Substitutions in a nanobody designed against thioredoxin

The target is thioredoxin from Mycoplasmopsis.

Target sequence: MLREVNTQEALDSIKEGKKLLVFHALWCGPCRMYKSTLEELAEKKGVEILRVNIEENREFANQAGVRSIPYTQLYEDGKMVGDLLGFRTFDDLSHELSDFINK

Starting nanobody, numbered sequentially rather than by an antibody scheme: QLQLVESGGGLVQAGGSLRLSCTASGSYDVIGWFRQGPGKEREFVAYIDVDDGSIYYADSVKGRFTISRDNAKNTLYLQMNSLKSEDTAVYYCAALTTRGNSASPVWGKGTRVTVSS

The predicted pose of the binder on its target:
């Protein structure tokens, strides 16, 4: 399931389970392409994905160190266990995250 | 390194007009205006996609604000007409540069607009 969230919703959601937290912006071309990949990943792999718009949540994005977008953080039970920068295809993202998804 | 410098902010009465400028020191793929009102989150105002010339406005400013660009001066403008007190904000010029599969935003320092009733 892919959800659009604000700062507080993101902070609450990453406390439990495996989550992808994705920083993006609507005027960002690579971010729009990545959204299709994220929708497919959520549908086919059952991963919960949270998207945060960086313009609407600037302090949160700054505290997260977001320099370029799209930016993906991997959370497991409230702990960041990895990250990646930039758009990926579904096949590439599935491969890169296989350990995260299947552990 | 791309730099953005805004100018043109000031105090204006409701119903008045103001023109903001933003001069860029380099290249970008998308450039636009955002604003942050007192106690509010920063919000989108308008942007231009350089590649296809598409222009986008927030609903709250449609019909009142006009974004434009002078390529020779590498300068972005925001013409603000029929100003309301709700338009009071710091206005930021912002641009995106795309590298590979990601984009990096660059922000100006902002210029303050105060609309008095």
């Amino acid at each position: 399931m892919l959800r659009e969230v604000n700062t507080q919703e993101a902070l609450d959601s990453i406390k439990e389970g495996k989550k992808l937290l994705v920083f993006h912006a609507l005027w960002c071309g690579p971010c729009r392409m990545y959204k299709s990949t994220l929708e497919e990943l959520a549908e086919k792999k059952g991963v919960e994905i949270l998207r945060v718009n960086i313009e609407e949540n600037r302090e949160f994005a700054n505290q997260a160190g977001v320099r370029s977008i799209p930016y993906t953080q991997l959370y497991e039970d409230g702990k960041m266990v990895g990250d990646l920068l930039g758009f990926r295809t579904f096949d590439d993202l599935s491969h890169e995250l296989s350990d995260f998804i299947n552990k | 390194q791309l730099q953005l410098v805004e100018s043109g902010g000031g105090l204006v009465q409701a119903g008045g007009s103001l023109r903001l400028s933003c001069t860029a020191s380099g290249s970008y793929d998308v450039i636009g205006w955002f604003r942050q009102g007192p106690g509010k989150e920063r919000e989108f105002v308008a942007y231009i996609d350089v590649d296809d010339g598409s222009i986008y406005y927030a609903d709250s400013v449609k019909g009142r604000f006009t974004i434009s660009r002078d390529n020779a001066k590498n300068t972005l403008y925001l013409q603000m007409n029929s100003l309301k007190s709700e338009d009071t904000a710091v206005y930021y010029c912002a641009a995106l540069t795309t590298r590979g599969n990601s984009a990096s935003p660059v922000w100006g320092k902002g210029t303050r607009v105060t609309v008095s009733s």

All structures and binding effects described here are computed, not measured.

Step 1. The starting design is the first parent sequence. L96V shortens a nanobody leucine that rests against the target's W27 and C28. The prediction for this substitution is strongly unfavorable to binding, and the parent is kept. The variant has no reliable bound structure, so its contacts cannot be read. Valine is also hydrophobic, which suggests that leucine's reach and shape matter here.

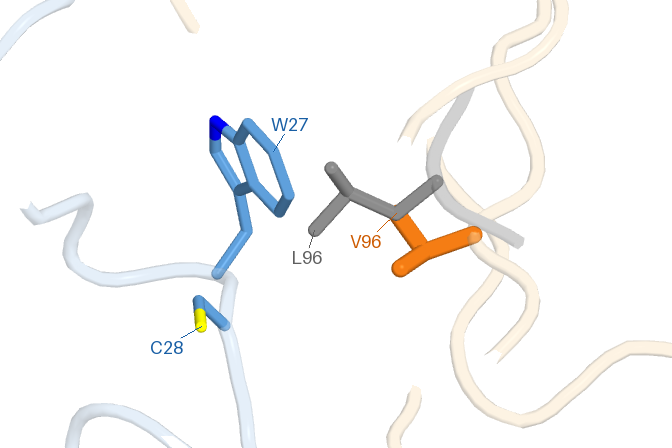
L96V beside target W27 and C28, with the old side chain in gray, the new one in orange and the target's residues in blue. Dashes in these pictures mark polar contacts in a single prediction; the text goes by what most predictions agree on, which may be fewer bonds.

Step 2. S104N replaces a nanobody serine that hydrogen-bonds to target S68. The computed effect on binding is highly detrimental, so serine stays. The variant cannot be placed on the target with confidence. Asparagine can form hydrogen bonds too, but its amide lies farther from the backbone than serine's hydroxyl and may not line up with the same partner.

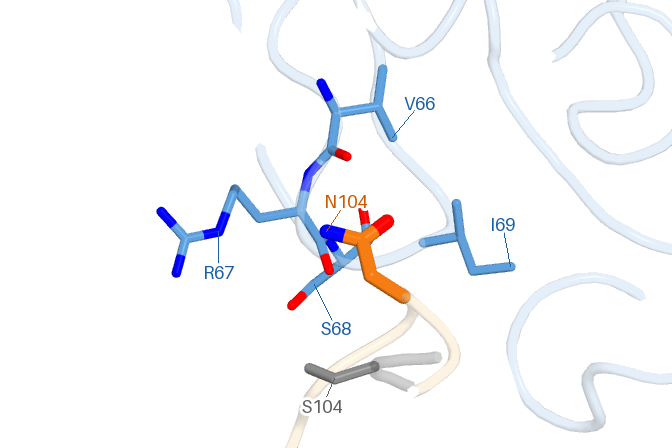
S104N laid onto the parent's pose, near target V66, R67, S68 and I69.

Step 3. A103W puts tryptophan in place of an alanine whose backbone hydrogen-bonds to the backbone of target I69. In predicted binding, the variant is severely impaired, and it is dropped. No dependable complex emerges. Two backbones must come close to pair, which probably leaves too little room for a bulky indole ring.

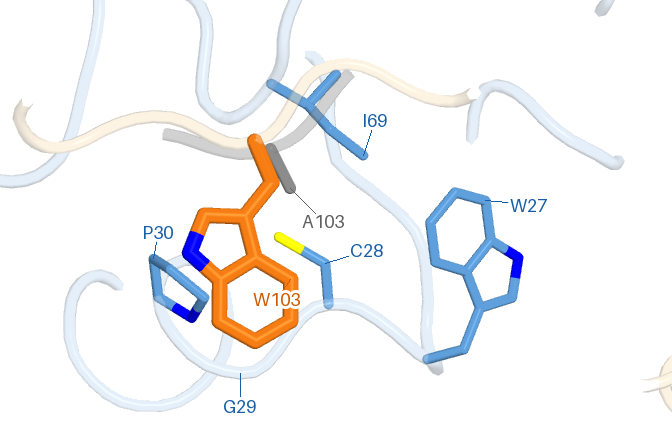
A103W with target W27, C28, G29, P30 and I69.

Step 4. P105A removes a nanobody proline that only grazes target I54 and R67. The variant is expected to bind less strongly than the parent sequence, which is retained. Its position on the target is uncertain, and such light contacts hardly explain the loss. Proline's ring restricts backbone rotation, so it may help hold the binding loop in shape.

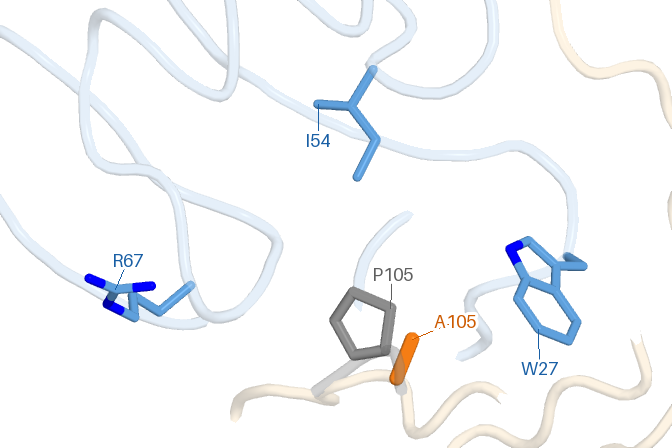
P105A with target W27, I54 and R67.

Step 5. T98I exchanges a threonine in marginal contact with target P30 for isoleucine. The prediction rates its effect on binding as strongly favorable, and the variant becomes the parent sequence. The nanobody's I98 now packs against that proline. Isoleucine keeps threonine's branching at the beta carbon but has an ethyl group in place of the hydroxyl, which likely gives a better match to the nonpolar ring.

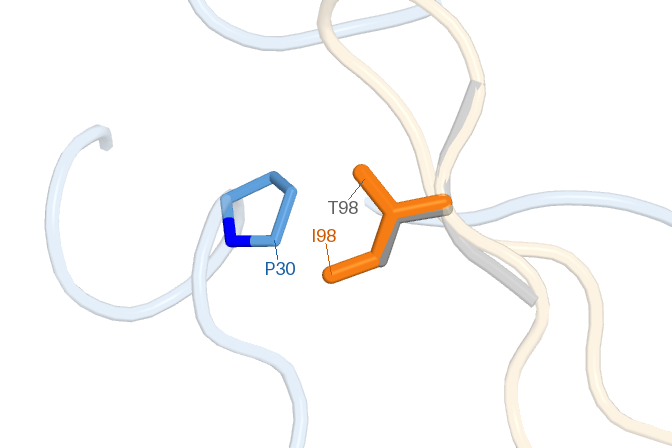
T98I next to target P30.

Step 6. S102F, made on the parent carrying I98, replaces a serine that lies against target L85. The modelled effect on binding is about neutral, and the substitution is not carried forward. Phenylalanine keeps the L85 contact and also reaches target S68. Laying a nonpolar ring against a polar serine may offer little, so an extra contact need not be a useful one.

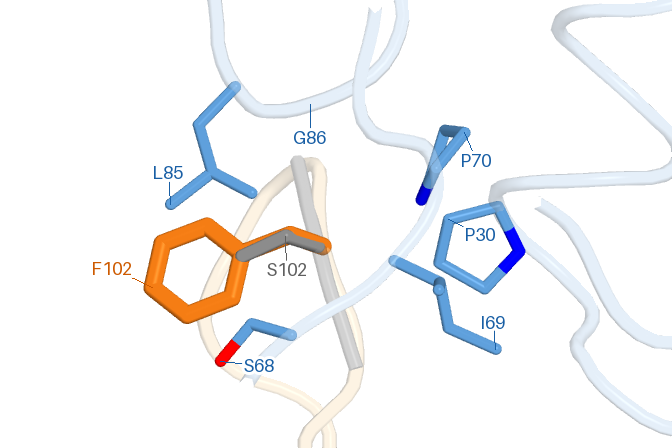
S102F among target P30, S68, I69, P70, L85 and G86.

Step 7. P105E places glutamate where the nanobody's proline brushes target I54 and R67. Binding-wise, the variant is predicted to be greatly impaired, and proline remains. No trustworthy bound arrangement is found. An acid could in principle pair with target R67, but any such attraction seems not to make up for losing proline's restraint on the loop.

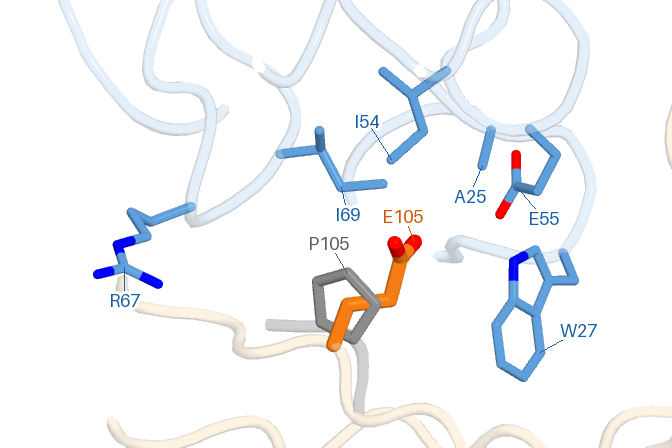
P105E superimposed on the parent's pose, with target W27, I54, E55 and R67 among the residues drawn.

Step 8. S104T adds a methyl group to the serine that hydrogen-bonds to target S68. The variant is computed to bind more strongly than the parent sequence and takes its place, carrying both I98 and T104. Threonine preserves the hydrogen bond, presumably because, unlike asparagine, it offers a hydroxyl at the same reach as serine. The unchanged contact does not explain the gain, though beta branching may steady the local backbone.

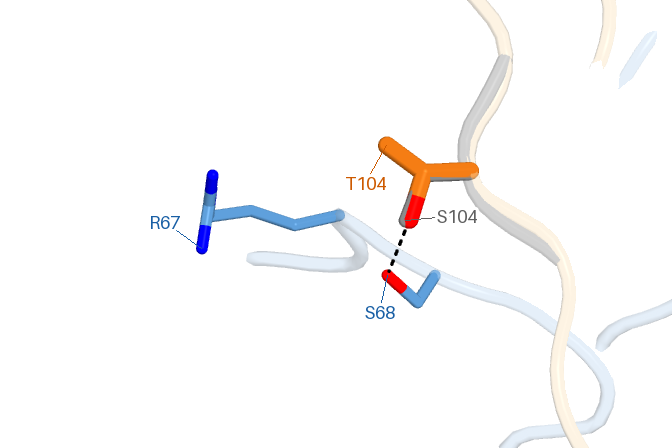
S104T beside target R67 and S68.

Step 9. A94W enlarges an alanine that is one of several nanobody residues surrounding target W27. The prediction for binding is very unfavorable, and the parent stands. The new tryptophan still touches W27, nanobody P105 now meets it too, and nanobody R42 gains a salt bridge to target E55. However, the nanobody's V30 and Y47 lose contact with W27, and its L96 loses target C28. The large ring probably displaces the target's tryptophan from its pocket, at a cost the new contacts do not repay.

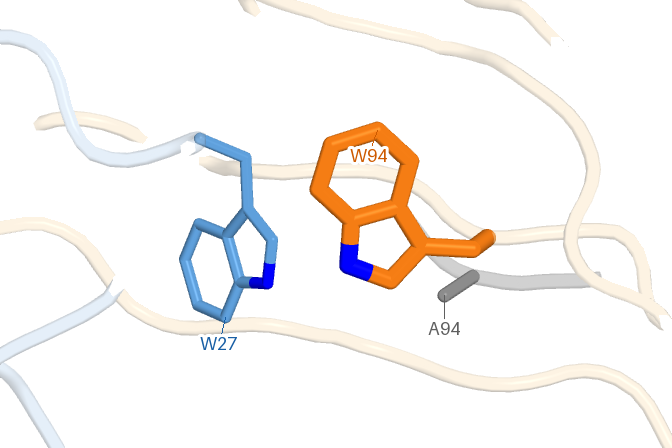
A94W next to target W27.

Step 10. P105D substitutes aspartate for the proline that lightly contacts target I54 and R67. Its predicted effect on binding is severely detrimental, and it is discarded. The bound structure is again uncertain. Alanine, glutamate and aspartate all fare worse than proline, consistent with a role for its ring in shaping the loop. The acids may pay a further price for bringing negative charge near target E55.

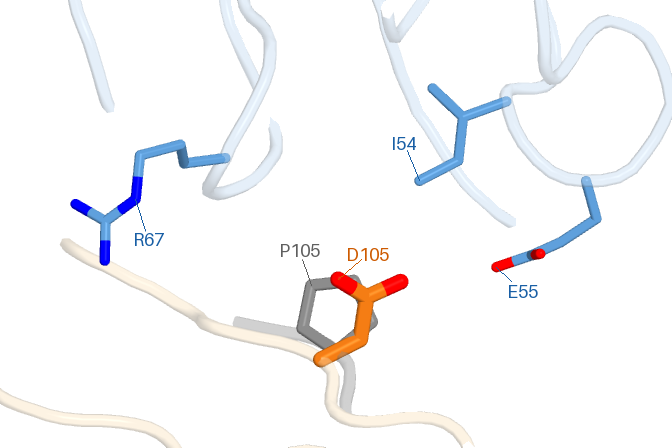
P105D laid onto the parent's pose, near target I54, E55 and R67.

Step 11. A94V adds two methyl groups to the alanine lying against target W27. In modelled binding, this variant is heavily impaired, so alanine is kept. Valine still contacts W27, and the contacts alone do not account for the drop. Taken with step 9, the result suggests that the pocket has little space to spare, even for a modestly larger side chain.

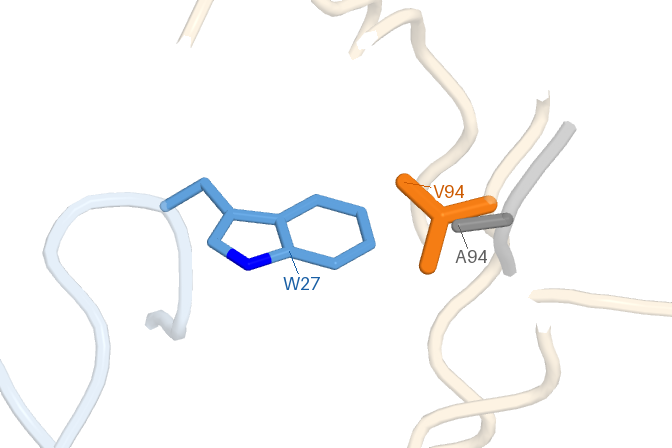
A94V next to target W27.

Step 12. I98T restores the original threonine in place of the isoleucine packed against target P30. The variant is predicted to bind far less strongly than the parent sequence, and I98 stays. Threonine once more makes only glancing contact with the proline. This mirrors step 5 and supports the inference that nonpolar packing here matters whether the nanobody has serine or threonine at position 104.

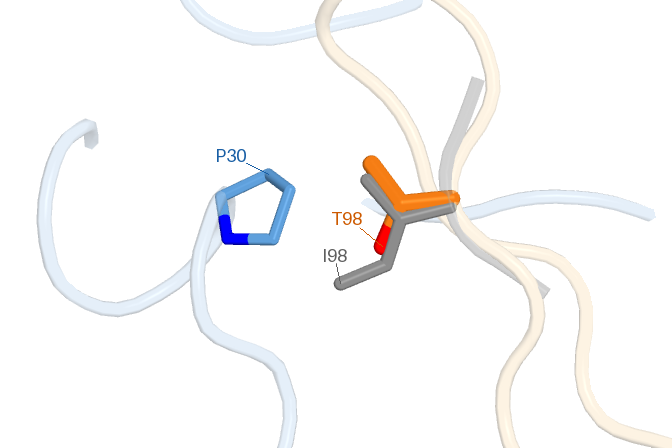
I98T next to target P30.

Step 13. S102W introduces tryptophan at the serine that sits against target L85. The prediction shows essentially no effect on binding, and the parent keeps its serine. The indole spreads across target S68, L85 and G86. As with phenylalanine, a broader contact brings no clear benefit, so this position probably has spare room but no pocket that rewards a ring.

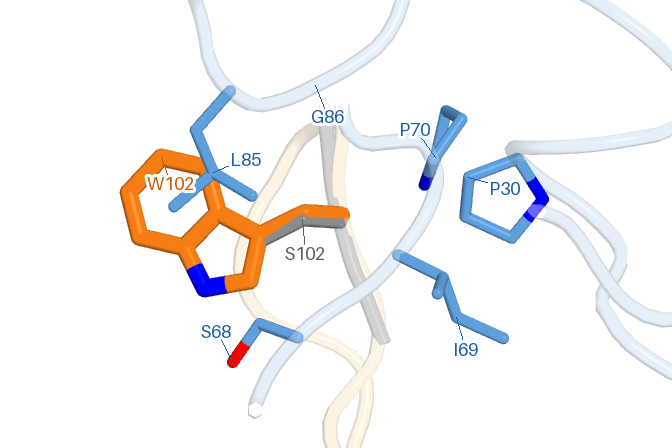
S102W among target P30, S68, I69, P70, L85 and G86.

Step 14. N101Y replaces an asparagine that lies against target G86 and F87 and hydrogen-bonds to the F87 backbone through both its own backbone and its side chain. The computed effect on binding is strongly detrimental, so asparagine is retained. Tyrosine keeps the packing and the bond between backbones but loses the side-chain bond. The short amide likely satisfies a polar group on the target's backbone that tyrosine's distant hydroxyl is poorly placed to meet.

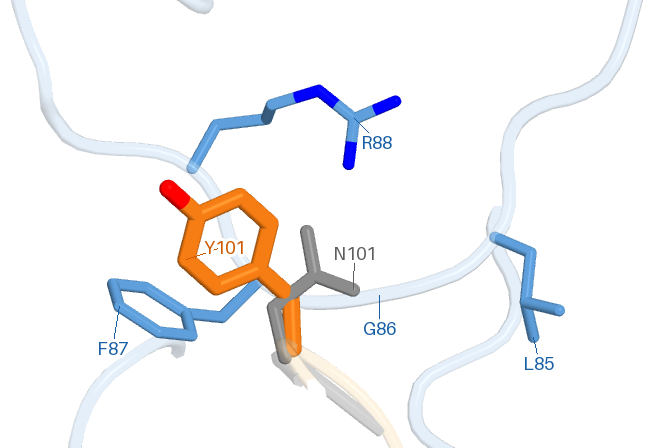
N101Y with target L85, G86, F87 and R88.

Step 15. G100I gives a side chain to a nanobody glycine that has no consistent contact with the target. Binding is expected to be greatly impaired, and the variant is set aside. Isoleucine finds no stable contact either, while nanobody N101 loses its side-chain hydrogen bond to target F87 and nanobody S102 loses target L85. Glycine can adopt backbone angles that isoleucine disfavors, so the substitution probably reshapes the loop and shifts its neighbors.

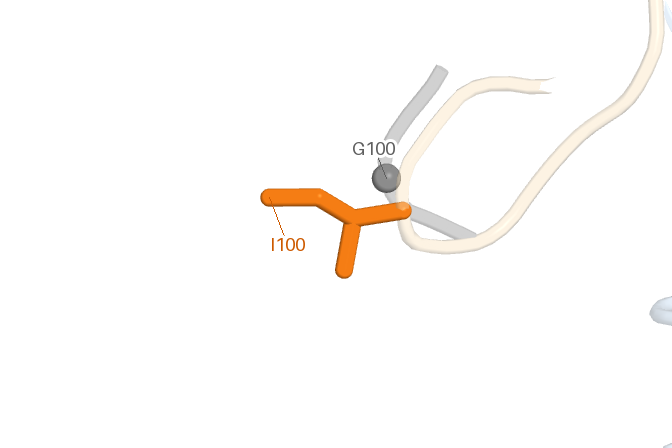
G100I, with no target residue near enough to be drawn.

Step 16. A103N changes an alanine that, in the current parent, nestles against target P30 as well as pairing with the backbone of target I69. The variant is modelled to bind far less strongly than the parent sequence and is not kept. Its placement on the target is too uncertain to assign contacts. Polar asparagine and aromatic tryptophan both fare badly here, which points to size as the likely shared problem.

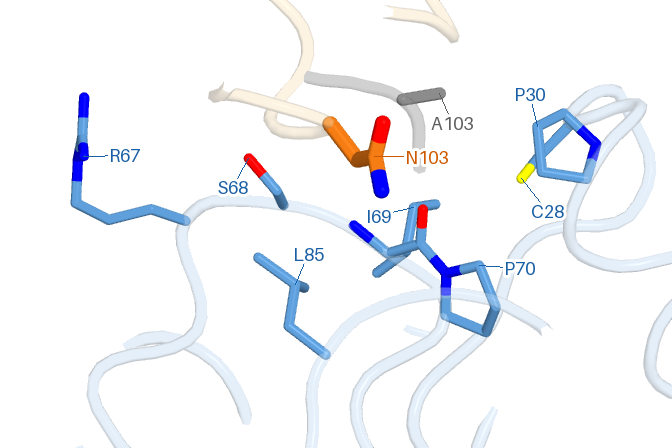
A103N superimposed on the parent's pose, with target P30, S68, I69 and P70 among the residues drawn.

The best design overall carries T98I and S104T. It is predicted to bind far better than the starting nanobody, and its interface is modelled with confidence.

Final sequence: QLQLVESGGGLVQAGGSLRLSCTASGSYDVIGWFRQGPGKEREFVAYIDVDDGSIYYADSVKGRFTISRDNAKNTLYLQMNSLKSEDTAVYYCAALTIRGNSATPVWGKGTRVTVSS

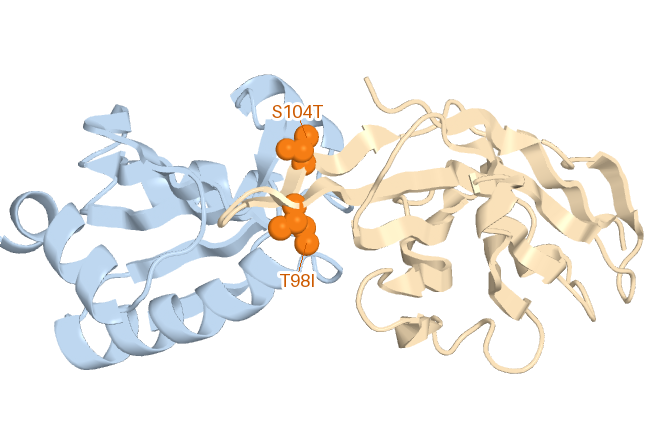
The whole final complex, with the target in pale blue, the nanobody in pale orange and the side chains changed by T98I and S104T as orange spheres.

The predictions favor a binder that surrounds target W27 with a close-fitting nonpolar and aromatic pocket, formed here by nanobody V30, F34, Y47, A94 and L96. Within it, they favor a small alanine at 94 and leucine's reach at 96. Nanobody F34 and W107 also contact target E55, and nanobody R42 lies against target R58 despite their like charges. Binder positions 30, 34, 42, 47 and 107 are not varied, so their preferences remain open.

Along the binding loop, the predictions favor hydrophobic isoleucine at 98 against target P30, and asparagine at 101 to hydrogen-bond to the backbone of target F87. They also favor alanine at 103, where the backbone pairs with target I69, and a short hydroxyl side chain at 104 for target S68, with threonine ahead of serine. Binder position 102 accepts aromatic rings without clear gain. The changes to avoid in the binder, on these predictions, are adding bulk at 94 or 103, shortening 96 or 98, giving up the amide at 101 or the hydroxyl at 104, and replacing G100 or P105, which make little contact themselves but appear to shape the loop.